The target is an RBR-type E3 ubiquitin transferase from Clupeoidei, and the binder is a designed protein of 64 residues.

Target sequence: MGAGKSTPNEDEVVVTPCNVRESLQRCPTCSSVLHIVQGTDWQASPVTQCINCPTKPYLCATCFSPWQGSPGVLGHCANKRCAVVGNLLTCGLITDPNSPVKGCPEFRACPKCYCLLMHNNKGCNNVTCLQCHHDFCYICLSSEECDTHSKPAARQRFHM

Starting binder sequence: KSYVYQFSIDGKFYDLPKEIKKTEDRENLERILRFLKKMRKIYKSEEIEESIKEAEKILKKNKQ

Co-folded model of the target and the binder:
């Protein structure tokens, strides 16, 4: 149940962009900024919505994957890794001044197998996934291993 | 040579108690503990609970 309220005159509807850790979240289909769905009087909605696509689809407010069922608590997120992605998008940054990956998210996922991992703040920025043995840069997530980075790659989103 | 801590939630390869026992770095052990507490909210696992208990025990023991 949690369908939002609508009126015939939409000038009273507050359309609030969905912002997570200072990053606007975008529809995977049309790249338009996603919008917060008004919840009940006492509870935030579990979904966001693309208002640009003709179908105005609901997406999970945690991981931004497709939502299954009604937009309220009776529906559910389609992503088996929903909570993992939620943590990737909301975790803090590495602040240790001696870390070779200072400024990166505390959590990353292996770009190949999506196992959740964290850098030990020692050594260098290149890491090897212990699950699938994929080598990548913790800073840029590239398998080609660049040595110079001005800023970390964006936080990861995926659904499985 | 591995510079990561990895979580073996689905039986994928990492025995978190082994990693906890290997780390003598208090700061990294605290990071691992915060990681485990977040994963406890996601997955039901005796391994996660045991690892949290072991990490807390180690941190208490090393507190002067």
């Amino acid at each position: 149940m949690g369908a939002g309220k609508s009126t015939p005159n939409e000038d009273e509807v507050v359309v609030t962009p969905c912002n997570v850790r200072e990053s606007l979240q975008r529809c995977p289909t049309c790249s338009s900024v996603l919008h917060i769905v008004q919840g009940t009087d006492w509870q935030a909605s579990p979904v966001t919505q693309c208002i640009n696509c003709p179908t105005k689809p609901y997406l999970c407010a945690t991981c931004f994957s497709p939502w299954q069922g009604s937009p309220g608590v009776l529906g559910h997120c389609a992503n088996k890794r929903c909570a993992v992605v939620g943590n990737l998008l909301t975790c803090g940054l590495i602040t240790d001044p001696n870390s070779p990956v200072k400024g990166c998210p505390e959590f990353r996922a292996c770009p190949k197998c999506y196992c959740l991992l964290m850098h030990n703040n020692k050594g260098c920025n290149n890491v090897t996934c212990l699950q699938c043995h994929h080598d990548f840069c913790y800073i840029c997530l590239s398998s080609e291993e660049c040595d110079t980075h001005s800023k970390p790659a964006a936080r990861q989103r995926f659904h499985m | 040579k591995s510079y990561v801590y990895q979580f073996s939630i689905d039986g994928k390869f990492y025995d978190l108690p082994k990693e906890i026992k290997k780390t003598e770095d208090r700061e990294n052990l605290e990071r691992i503990l915060r990681f485990l507490k977040k994963m406890r909210k996601i997955y039901k696992s005796e391994e996660i609970e045991e690892s949290i208990k072991e990490a807390e025990k180690i941190l208490k023991k090393n507190k002067q």

Every structure and every effect described here is computed, and no measured binding data lie behind any of it.

### Trial 1: V4I and S8N

Val4 sits on the binder's first strand, where it packs on target Leu117, Met118 and Val127. Ser8, in the loop just after that strand, has no lasting contact with the target. What happens when Val4 gains a little bulk as Ile and Ser8 becomes the larger, still polar Asn?

Result: The variant is superior by the score, so Ile4 and Asn8 are carried forward in the new parent. Ile4 rests on the same target residues as Val4 did, Asn8 just grazes Cys115, and binder Tyr3 now packs on Cys124. A slightly larger greasy side chain plausibly suits this greasy patch, but the two substitutions are not separated.

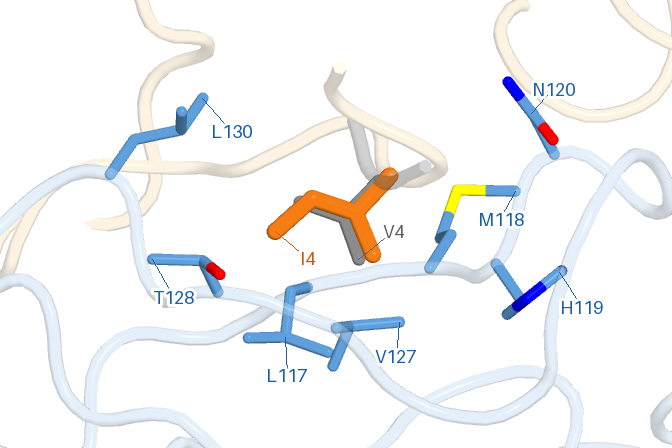
Close-up of V4I, with the old side chain in gray, the new one in orange and target residues in blue, including Leu117, Met118 and Val127. Each close-up shows one of several predicted models, with close polar atoms joined by dashes; the text counts only contacts that most of the models share.

### Trial 2: I4Q, Y5E and N28S

In the parent, Ile4 packs on target Leu117, Met118 and Val127. Its neighbor Tyr5 pairs with Met118 backbone to backbone and packs on Asn120. Asn28, on the second helix, hydrogen-bonds to the backbone of Asn120. Can this region accept Gln4, Glu5 and Ser28 together?

Result: The combination is predicted to be strongly damaging, and the parent stays. The model finds no placement it can trust for this variant, so there are no new contacts to read. One likely factor is that Gln4 puts a polar group against a hydrophobic patch, though the trial cannot say which substitution does the harm.

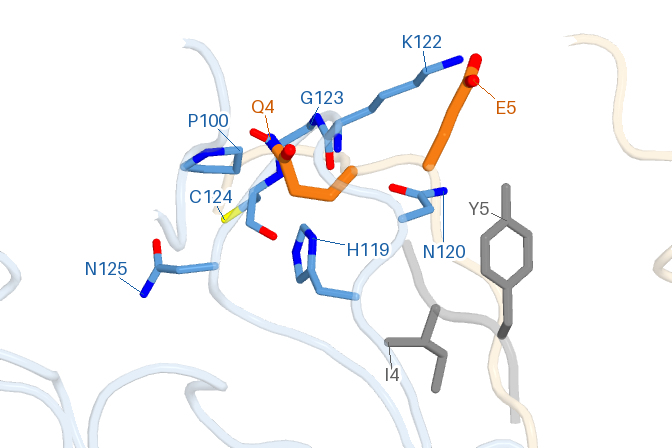
Close-up of I4Q and Y5E, with the variant laid onto the earlier design's pose, near target His119, Asn120 and Lys122.

### Trial 3: N28D and I42Q

Asn28 hydrogen-bonds to the backbone of target Asn120, with Lys122 nearby. Ile42, toward the end of the same binder helix, packs on target Ala83. Asp28 would bring a negative charge close to a lysine, while Gln42 would swap a greasy side chain for a polar one. Does the pair help?

Result: The variant is predicted to bind more weakly, and the parent stays. Asp28 only brushes Asn120 and Lys122, without the earlier hydrogen bond. Gln42 still packs on Ala83. Elsewhere, Phe7 gains packing on Phe107 and Ile9 loses its packing on Arg81. The lost hydrogen bond may matter more than the nearby opposite charge, but I42Q could also contribute.

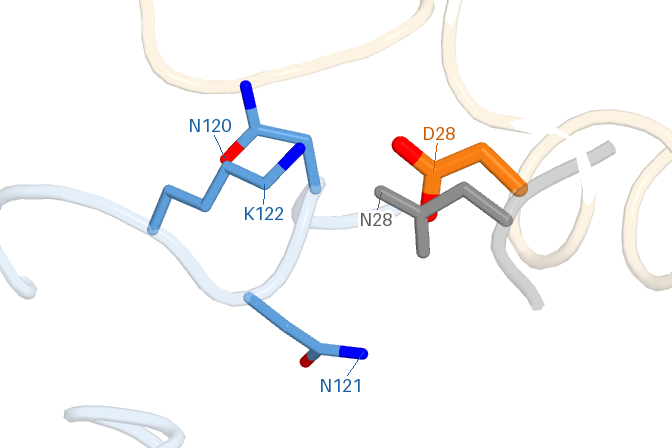
Close-up of N28D, with target Asn120, Asn121 and Lys122.

### Trial 4: I9E and M39L

Ile9, in the loop after the first strand, packs on target Arg81. Met39, on the second helix, makes only light contact with Asn87. Glu9 would offer arginine an opposite charge, and Leu39 would keep the helix position hydrophobic. Is that a good trade?

Result: It is inferior by the score, and the parent is kept. Glu9 forms no salt bridge with Arg81 and lightly touches Cys115 instead. Leu39 grazes Asn87 and Leu116. Gln6 gains a hydrogen bond to the backbone of Gln131, and Tyr43 packs on Val84, yet these do not rescue the variant. Opposite charges help only when they meet, which may be part of the story here.

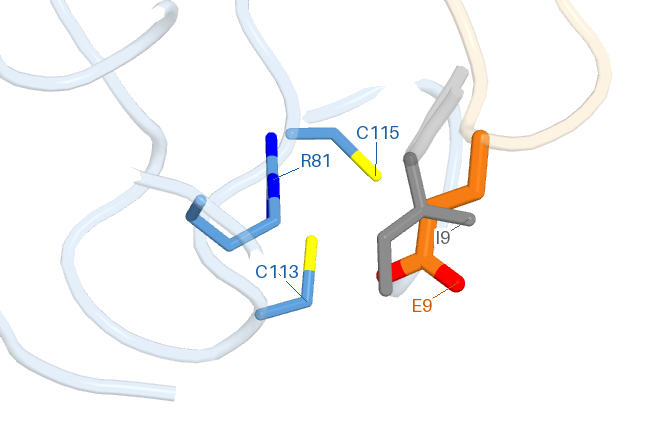
Close-up of I9E, with target Arg81, Cys113 and Cys115.

### Trial 5: Y14P

Tyr14 lies in a binder loop, where it packs on target Gln131 and hydrogen-bonds to it. Proline has neither the aromatic ring nor the hydroxyl. How much does the interface depend on this tyrosine?

Result: The substitution is predicted to be tolerated, with the score about the same. It is not carried forward. Pro14 has no lasting contact with the target, and Ile9 loses its packing on Arg81, while Asn28 now packs on Asn120. Tyr14 therefore looks like an edge contact that the design can spare.

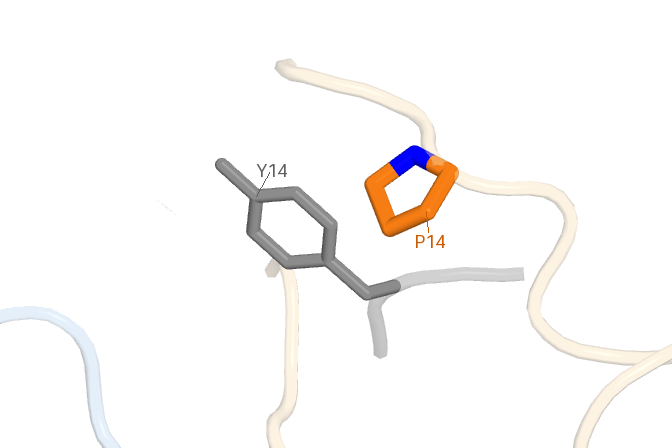
Close-up of Y14P, with the old binder laid onto the new pose and no target residue close enough to be drawn.

### Trial 6: I4K, F7D and R31Y

Ile4 packs on target Leu117, Met118 and Val127. Phe7, further along the strand, pairs with the backbone of Leu116 and packs on Leu116 and Met118. Arg31, on the second helix, forms a salt bridge with Glu106, packs on Met118 and hydrogen-bonds to the backbone of His119. What if these become Lys4, Asp7 and Tyr31?

Result: The variant is predicted to bind far more weakly, and the parent stays. Again the model offers no trustworthy pose. The substitutions place charges where greasy side chains sat and remove the charge that answers Glu106. Each is a plausible source of harm, and none is isolated.

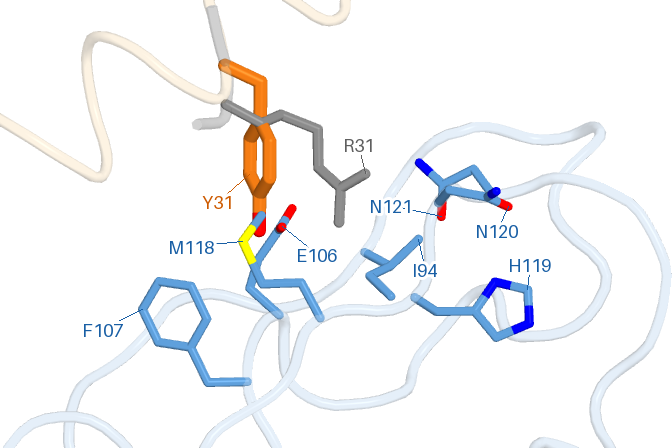
Close-up of R31Y, with the variant laid onto the earlier design's pose, near target Glu106, Phe107, Met118 and His119.

### Trial 7: I4E, R31Q and F35G

Ile4 and Arg31 have the contacts just described. Phe35, one helical turn beyond Arg31, packs on target Phe107 and Leu116. This variant brings a negative charge to position 4, a neutral polar side chain to 31 and no side chain at all to 35. Can the rest of the interface compensate?

Result: It is inferior by a large margin, and the parent stays. No dependable pose emerges, so the new contacts are unknown. The likely losses are greasy packing at 4 and 35 and the salt bridge at 31, but their shares cannot be told apart.

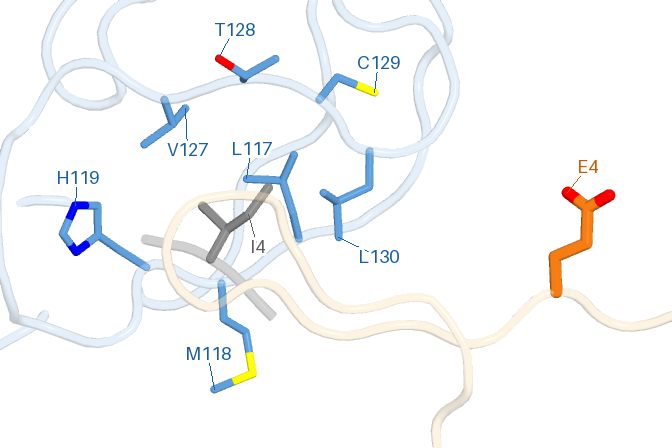
Close-up of I4E, with the variant laid onto the earlier design's pose, near target Leu117, Met118 and Val127.

### Trial 8: F7I, K38E and I42L

Phe7 pairs with the backbone of target Leu116 and packs on Leu116 and Met118. Lys38 lightly touches Asn87, Thr90, Cys91 and Phe107, and Ile42 packs on Ala83. Would Ile7, Glu38 and Leu42 serve as well?

Result: The variant is predicted to bind more weakly, and the parent remains. Ile7 merely brushes Cys115 and Leu116, Glu38 keeps only a light touch on Asn87, and Leu42 still packs on Ala83. Ile9 also loses Arg81. The smaller, non-aromatic side chain at position 7 is a reasonable suspect, but the trial does not isolate it.

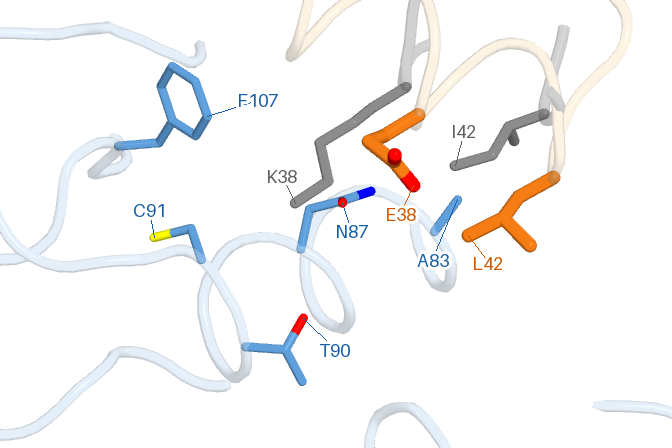
Close-up of I42L and K38E, with target Ala83, Asn87, Thr90, Cys91 and Phe107.

### Trial 9: Y3N

Tyr3 stands just before the first strand. It pairs with target Asn120 backbone to backbone, and its ring packs on Gly123 and Cys124. Asn is much smaller but has a polar amide. Which matters more here, the ring or the amide?

Result: The substitution is predicted to be advantageous, and Asn3 joins the parent. The backbone pairing with Asn120 stays, and the new side chain hydrogen-bonds to the backbone of Cys124 and Asn126. With nothing else changed, the gain belongs to this substitution. Polar contacts with exposed backbone probably repay the lost ring packing.

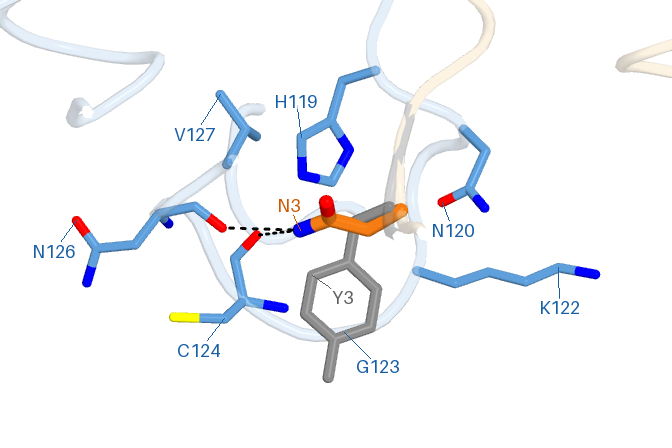
Close-up of Y3N, with target Asn120, Gly123, Cys124 and Asn126.

### Trial 10: E27K and I42L

Glu27, on the second helix, sits close to target Asp96, a pair of like charges. Ile42 packs on Ala83. Lys27 would remove the repulsion, and Leu42 would be a near neighbor of Ile in size and greasiness. Does the variant gain?

Result: No, it is inferior by the score, and the parent stays. Lys27 finds no lasting partner on the target, and Leu42 still packs on Ala83. Gln6 gains a hydrogen bond to the backbone of Gln131, and Ile32 packs on Met118. These contacts do not explain the loss.

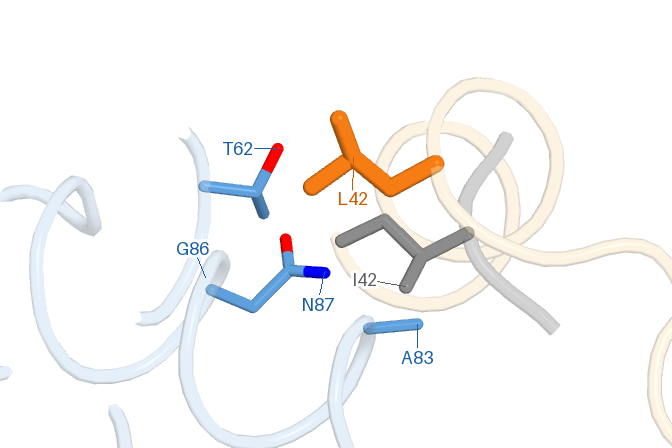
Close-up of I42L, with the old binder laid onto the new pose, near target Thr62, Ala83, Gly86 and Asn87.

### Trial 11: N3T and I42M

Asn3 now pairs with the backbone of target Asn120 and hydrogen-bonds through its side chain to the backbone of Cys124 and Asn126. Ile42 packs on Ala83. Thr3 is still polar, and Met42 is still hydrophobic. Is that similarity enough?

Result: The pair is predicted to be severely damaging, and the parent is kept. Thr3 holds the backbone pairing but not the side-chain hydrogen bonds. Met42 stays on Ala83. The Asp25 salt bridge with Lys122 and the Asn28 hydrogen bond to Asn120 also disappear, despite new contacts from Ile32 to Met118 and Lys38 to Thr90. Thr's shorter side chain, lacking an amide, may be the weak point, but M42 is not ruled out.

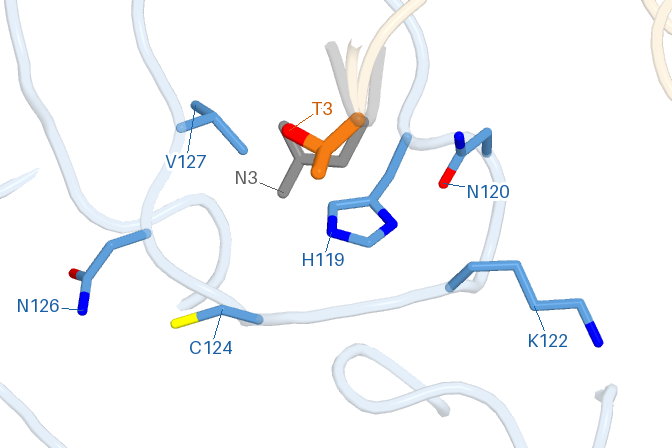
Close-up of N3T, with target Asn120, Lys122, Cys124 and Asn126.

### Trial 12: F7V

In the current parent, Phe7 packs on target Phe107, Leu116 and Leu117 and pairs with the backbone of Leu116. Val is hydrophobic too, but smaller and without a ring. Does greasiness alone satisfy this position?

Result: The variant is predicted to bind more weakly, so Phe7 stays. Val7 keeps the backbone pairing and loses the side-chain packing. The contacts of Asp25 with Lys122 and Asn28 with Asn120 are lost as well. This is a lone substitution, so the harm is its own, most simply because Val is too small to fill the space.

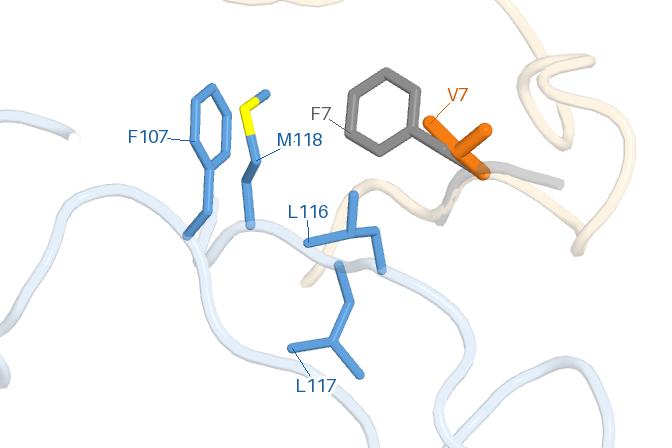
Close-up of F7V, with target Phe107, Leu116, Leu117 and Met118.

### Trial 13: K1S, Q6A and N28Q

Lys1, at the start of the chain, has no lasting contact. Gln6, on the first strand, packs on target Cys115, Leu117 and Leu130 and hydrogen-bonds to the backbone of Leu130. Asn28 hydrogen-bonds to the backbone of Asn120. What do Ser1, Ala6 and Gln28 do together?

Result: They are inferior by the score, and the parent stays. Ser1 remains free of the target, and Ala6 packs only on Leu130. Gln28 keeps the hydrogen bond and adds packing on Asn120. Ala6 gives up the most contact, which makes it the likelier culprit without proving it.

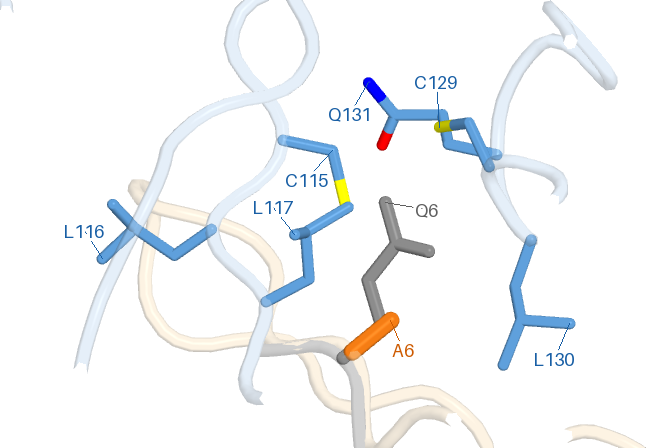
Close-up of Q6A, with target Cys115, Leu117, Leu130 and Gln131.

### Trial 14: I9L

In this parent, Ile9 has no lasting contact with the target. Leu has the same greasy character in a different shape. Can it find something to hold?

Result: The substitution is tolerated, with the predicted effect close to nil, and it is not carried forward. Leu9 packs on target Cys115, and its backbone hydrogen-bonds to Arg81. New contacts do not always bring a better score, and nothing here shows why these fail to.

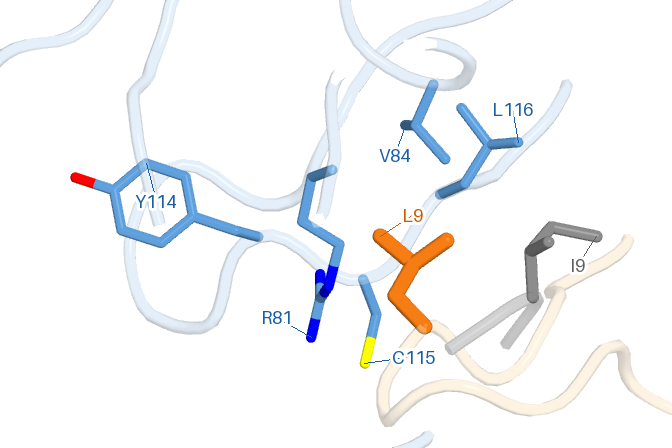
Close-up of I9L, with the old binder laid onto the new pose, near target Arg81, Val84, Cys115 and Leu116.

### Trial 15: Q6A and F7V

Gln6 packs on target Cys115, Leu117 and Leu130 and hydrogen-bonds to the backbone of Leu130. Phe7 packs on Phe107, Leu116 and Leu117 and pairs with the backbone of Leu116. What follows when these neighbors are both cut down?

Result: The variant is predicted to bind more weakly, and the parent stays. Ala6 retains packing on Leu130 alone, and Val7 retains only the backbone pairing. Lost side-chain contact is the simple explanation. Since F7V is harmful by itself, this result does not show what Q6A adds.

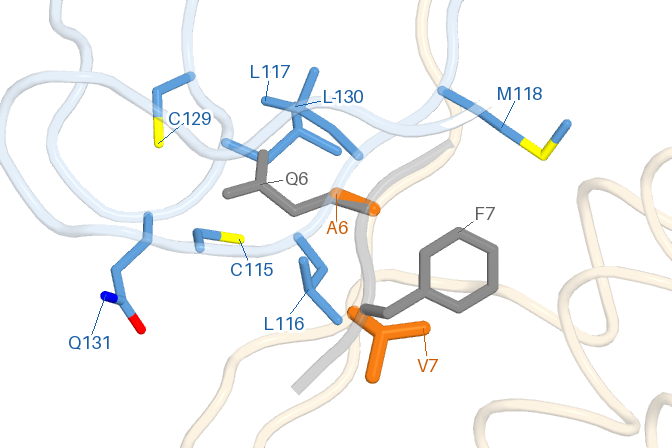
Close-up of Q6A and F7V, with target Cys115, Leu116, Leu117 and Leu130.

### Trial 16: I4V

Ile4 packs on target Leu117, Met118, Val127 and Leu130. Going back to Val trims the side chain slightly. Does the design notice?

Result: Hardly, as the score is about the same and the substitution is predicted to be tolerated. The parent keeps Ile4. Val4 still packs on Met118 and Val127 but lets go of Leu117 and Leu130. Both side chains are compact and hydrophobic, which seems to be what counts. It also leaves open how much V4I contributes to the gain in the first trial.

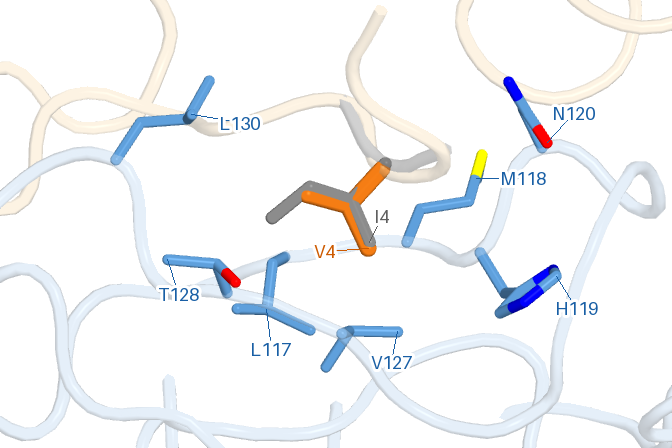
Close-up of I4V, with target Leu117, Met118, Val127 and Leu130.

### Trial 17: F7M and D25Q

Phe7 has its packing on target Phe107, Leu116 and Leu117 and its backbone pairing with Leu116. Asp25, in the loop before the second helix, forms a salt bridge with Lys122. Met7 would be long and greasy but not aromatic, and Gln25 would be polar but uncharged. Are they good enough stand-ins?

Result: The pair is far inferior by the score, and the parent stays. Met7 keeps only the backbone pairing, and Gln25 has no lasting contact. The Asn28 hydrogen bond to Asn120 and the packing of Phe35 on Leu116 go too. Losing the charge that answers Lys122 probably hurts, alongside the poorer packing at 7, but the shares are unknown.

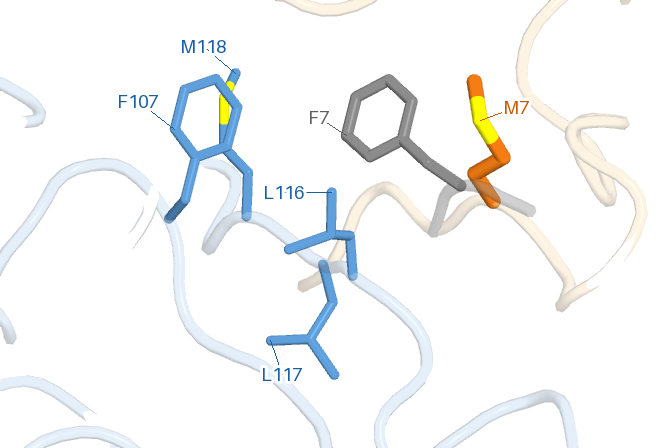
Close-up of F7M, with target Phe107, Leu116, Leu117 and Met118.

### Trial 18: D15E, N28Q and R34F

Asp15, in a binder loop, and Arg34, on the second helix, have no lasting contact with the target. Asn28 hydrogen-bonds to the backbone of target Asn120. Glu15 keeps the charge, Gln28 lengthens the amide side chain, and Phe34 replaces a charge with an aromatic ring. Where does that lead?

Result: The variant is superior by the score, and Glu15, Gln28 and Phe34 enter the new parent. Phe34 packs on Glu106, Phe107 and Met118. Gln28 keeps its hydrogen bond and packs on Lys122, while Glu15 stays clear of the target. Arg31 adds packing on Asn120 and Asn121, and Met39 on Phe107, though Tyr5 loses Met118 and Phe7 loses Leu116. The new aromatic packing is a likely contributor, but no substitution is tested alone.

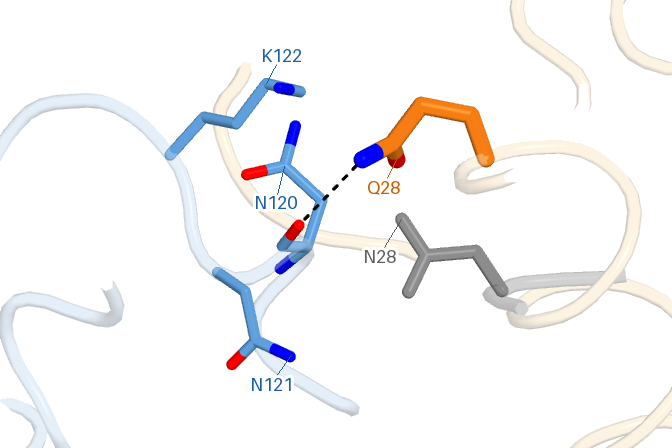
Close-up of N28Q, with target Asn120, Asn121 and Lys122.

### Trial 19: D25H and Y43V

Asp25 forms its salt bridge with target Lys122. Tyr43, just past the second helix, lightly touches Arg81, Val84 and Leu116. Can His25 and the smaller Val43 take over?

Result: They are predicted to be highly damaging together, and the parent stays. Neither new side chain has a lasting contact. Phe7 loses its backbone pairing with Leu116, Ile9 loses Cys115 and Tyr14 loses Leu130. Gains by Ser2, Tyr5 and Gln6 do not make up for this. The missing negative charge opposite Lys122 is a fair suspect, but Y43V may share the blame.

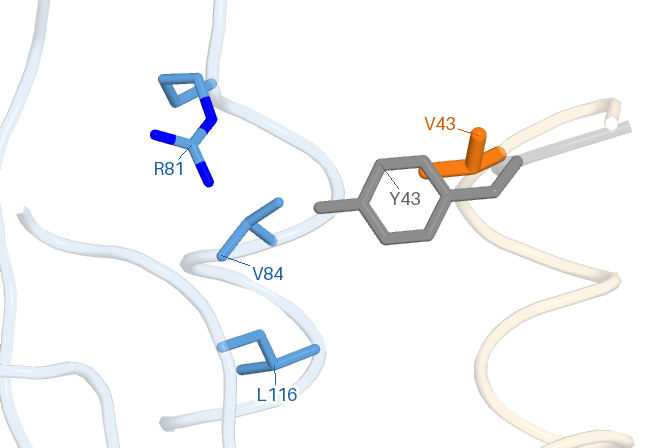
Close-up of Y43V, with target Arg81, Val84 and Leu116.

### The final design

The best design is the parent that emerges from trial 18. It carries Asn3, Ile4, Asn8, Glu15, Gln28 and Phe34, and it is predicted to bind far more tightly than the starting binder.

Final binder sequence: KSNIYQFNIDGKFYELPKEIKKTEDREQLERILFFLKKMRKIYKSEEIEESIKEAEKILKKNKQ

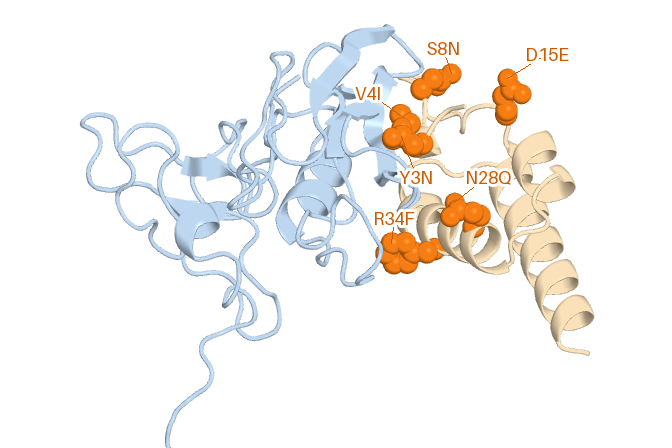
The whole final complex, with the target in pale blue, the binder in pale orange and the side chains that differ from the start as orange spheres.

### What this target wants from a binder

The predictions favor a first strand that pairs with the target's backbone and turns greasy side chains toward Leu116, Leu117, Met118 and Val127. Position 4 wants a compact hydrophobic residue, and Val and Ile serve about equally. Polar or charged residues there appear only in variants that fail badly, always with other changes. Position 7 favors Phe, since Val alone is harmful and Ile, Met and Asp all sit in losing combinations.

Just before the strand, position 3 favors Asn, whose side chain reaches the backbone of Cys124 and Asn126. Position 6 probably benefits from Gln, though Ala is never tried there alone.

On and near the second helix, the predictions lean toward Asp25 facing Lys122, Arg31 facing Glu106, and Phe34 and Phe35 around Phe107. An amide at 28, Asn or Gln, can hydrogen-bond to the backbone of Asn120. These preferences rest on combined substitutions, so they are less certain. So is the case for Ile42, whose replacements all lose in company.

Positions 9 and 14 are more forgiving, as I9L and Y14P change little. The main things to avoid are charges in the greasy strand patch, a shrunken side chain at 7, and the assumption that a nearby opposite charge will form a useful contact.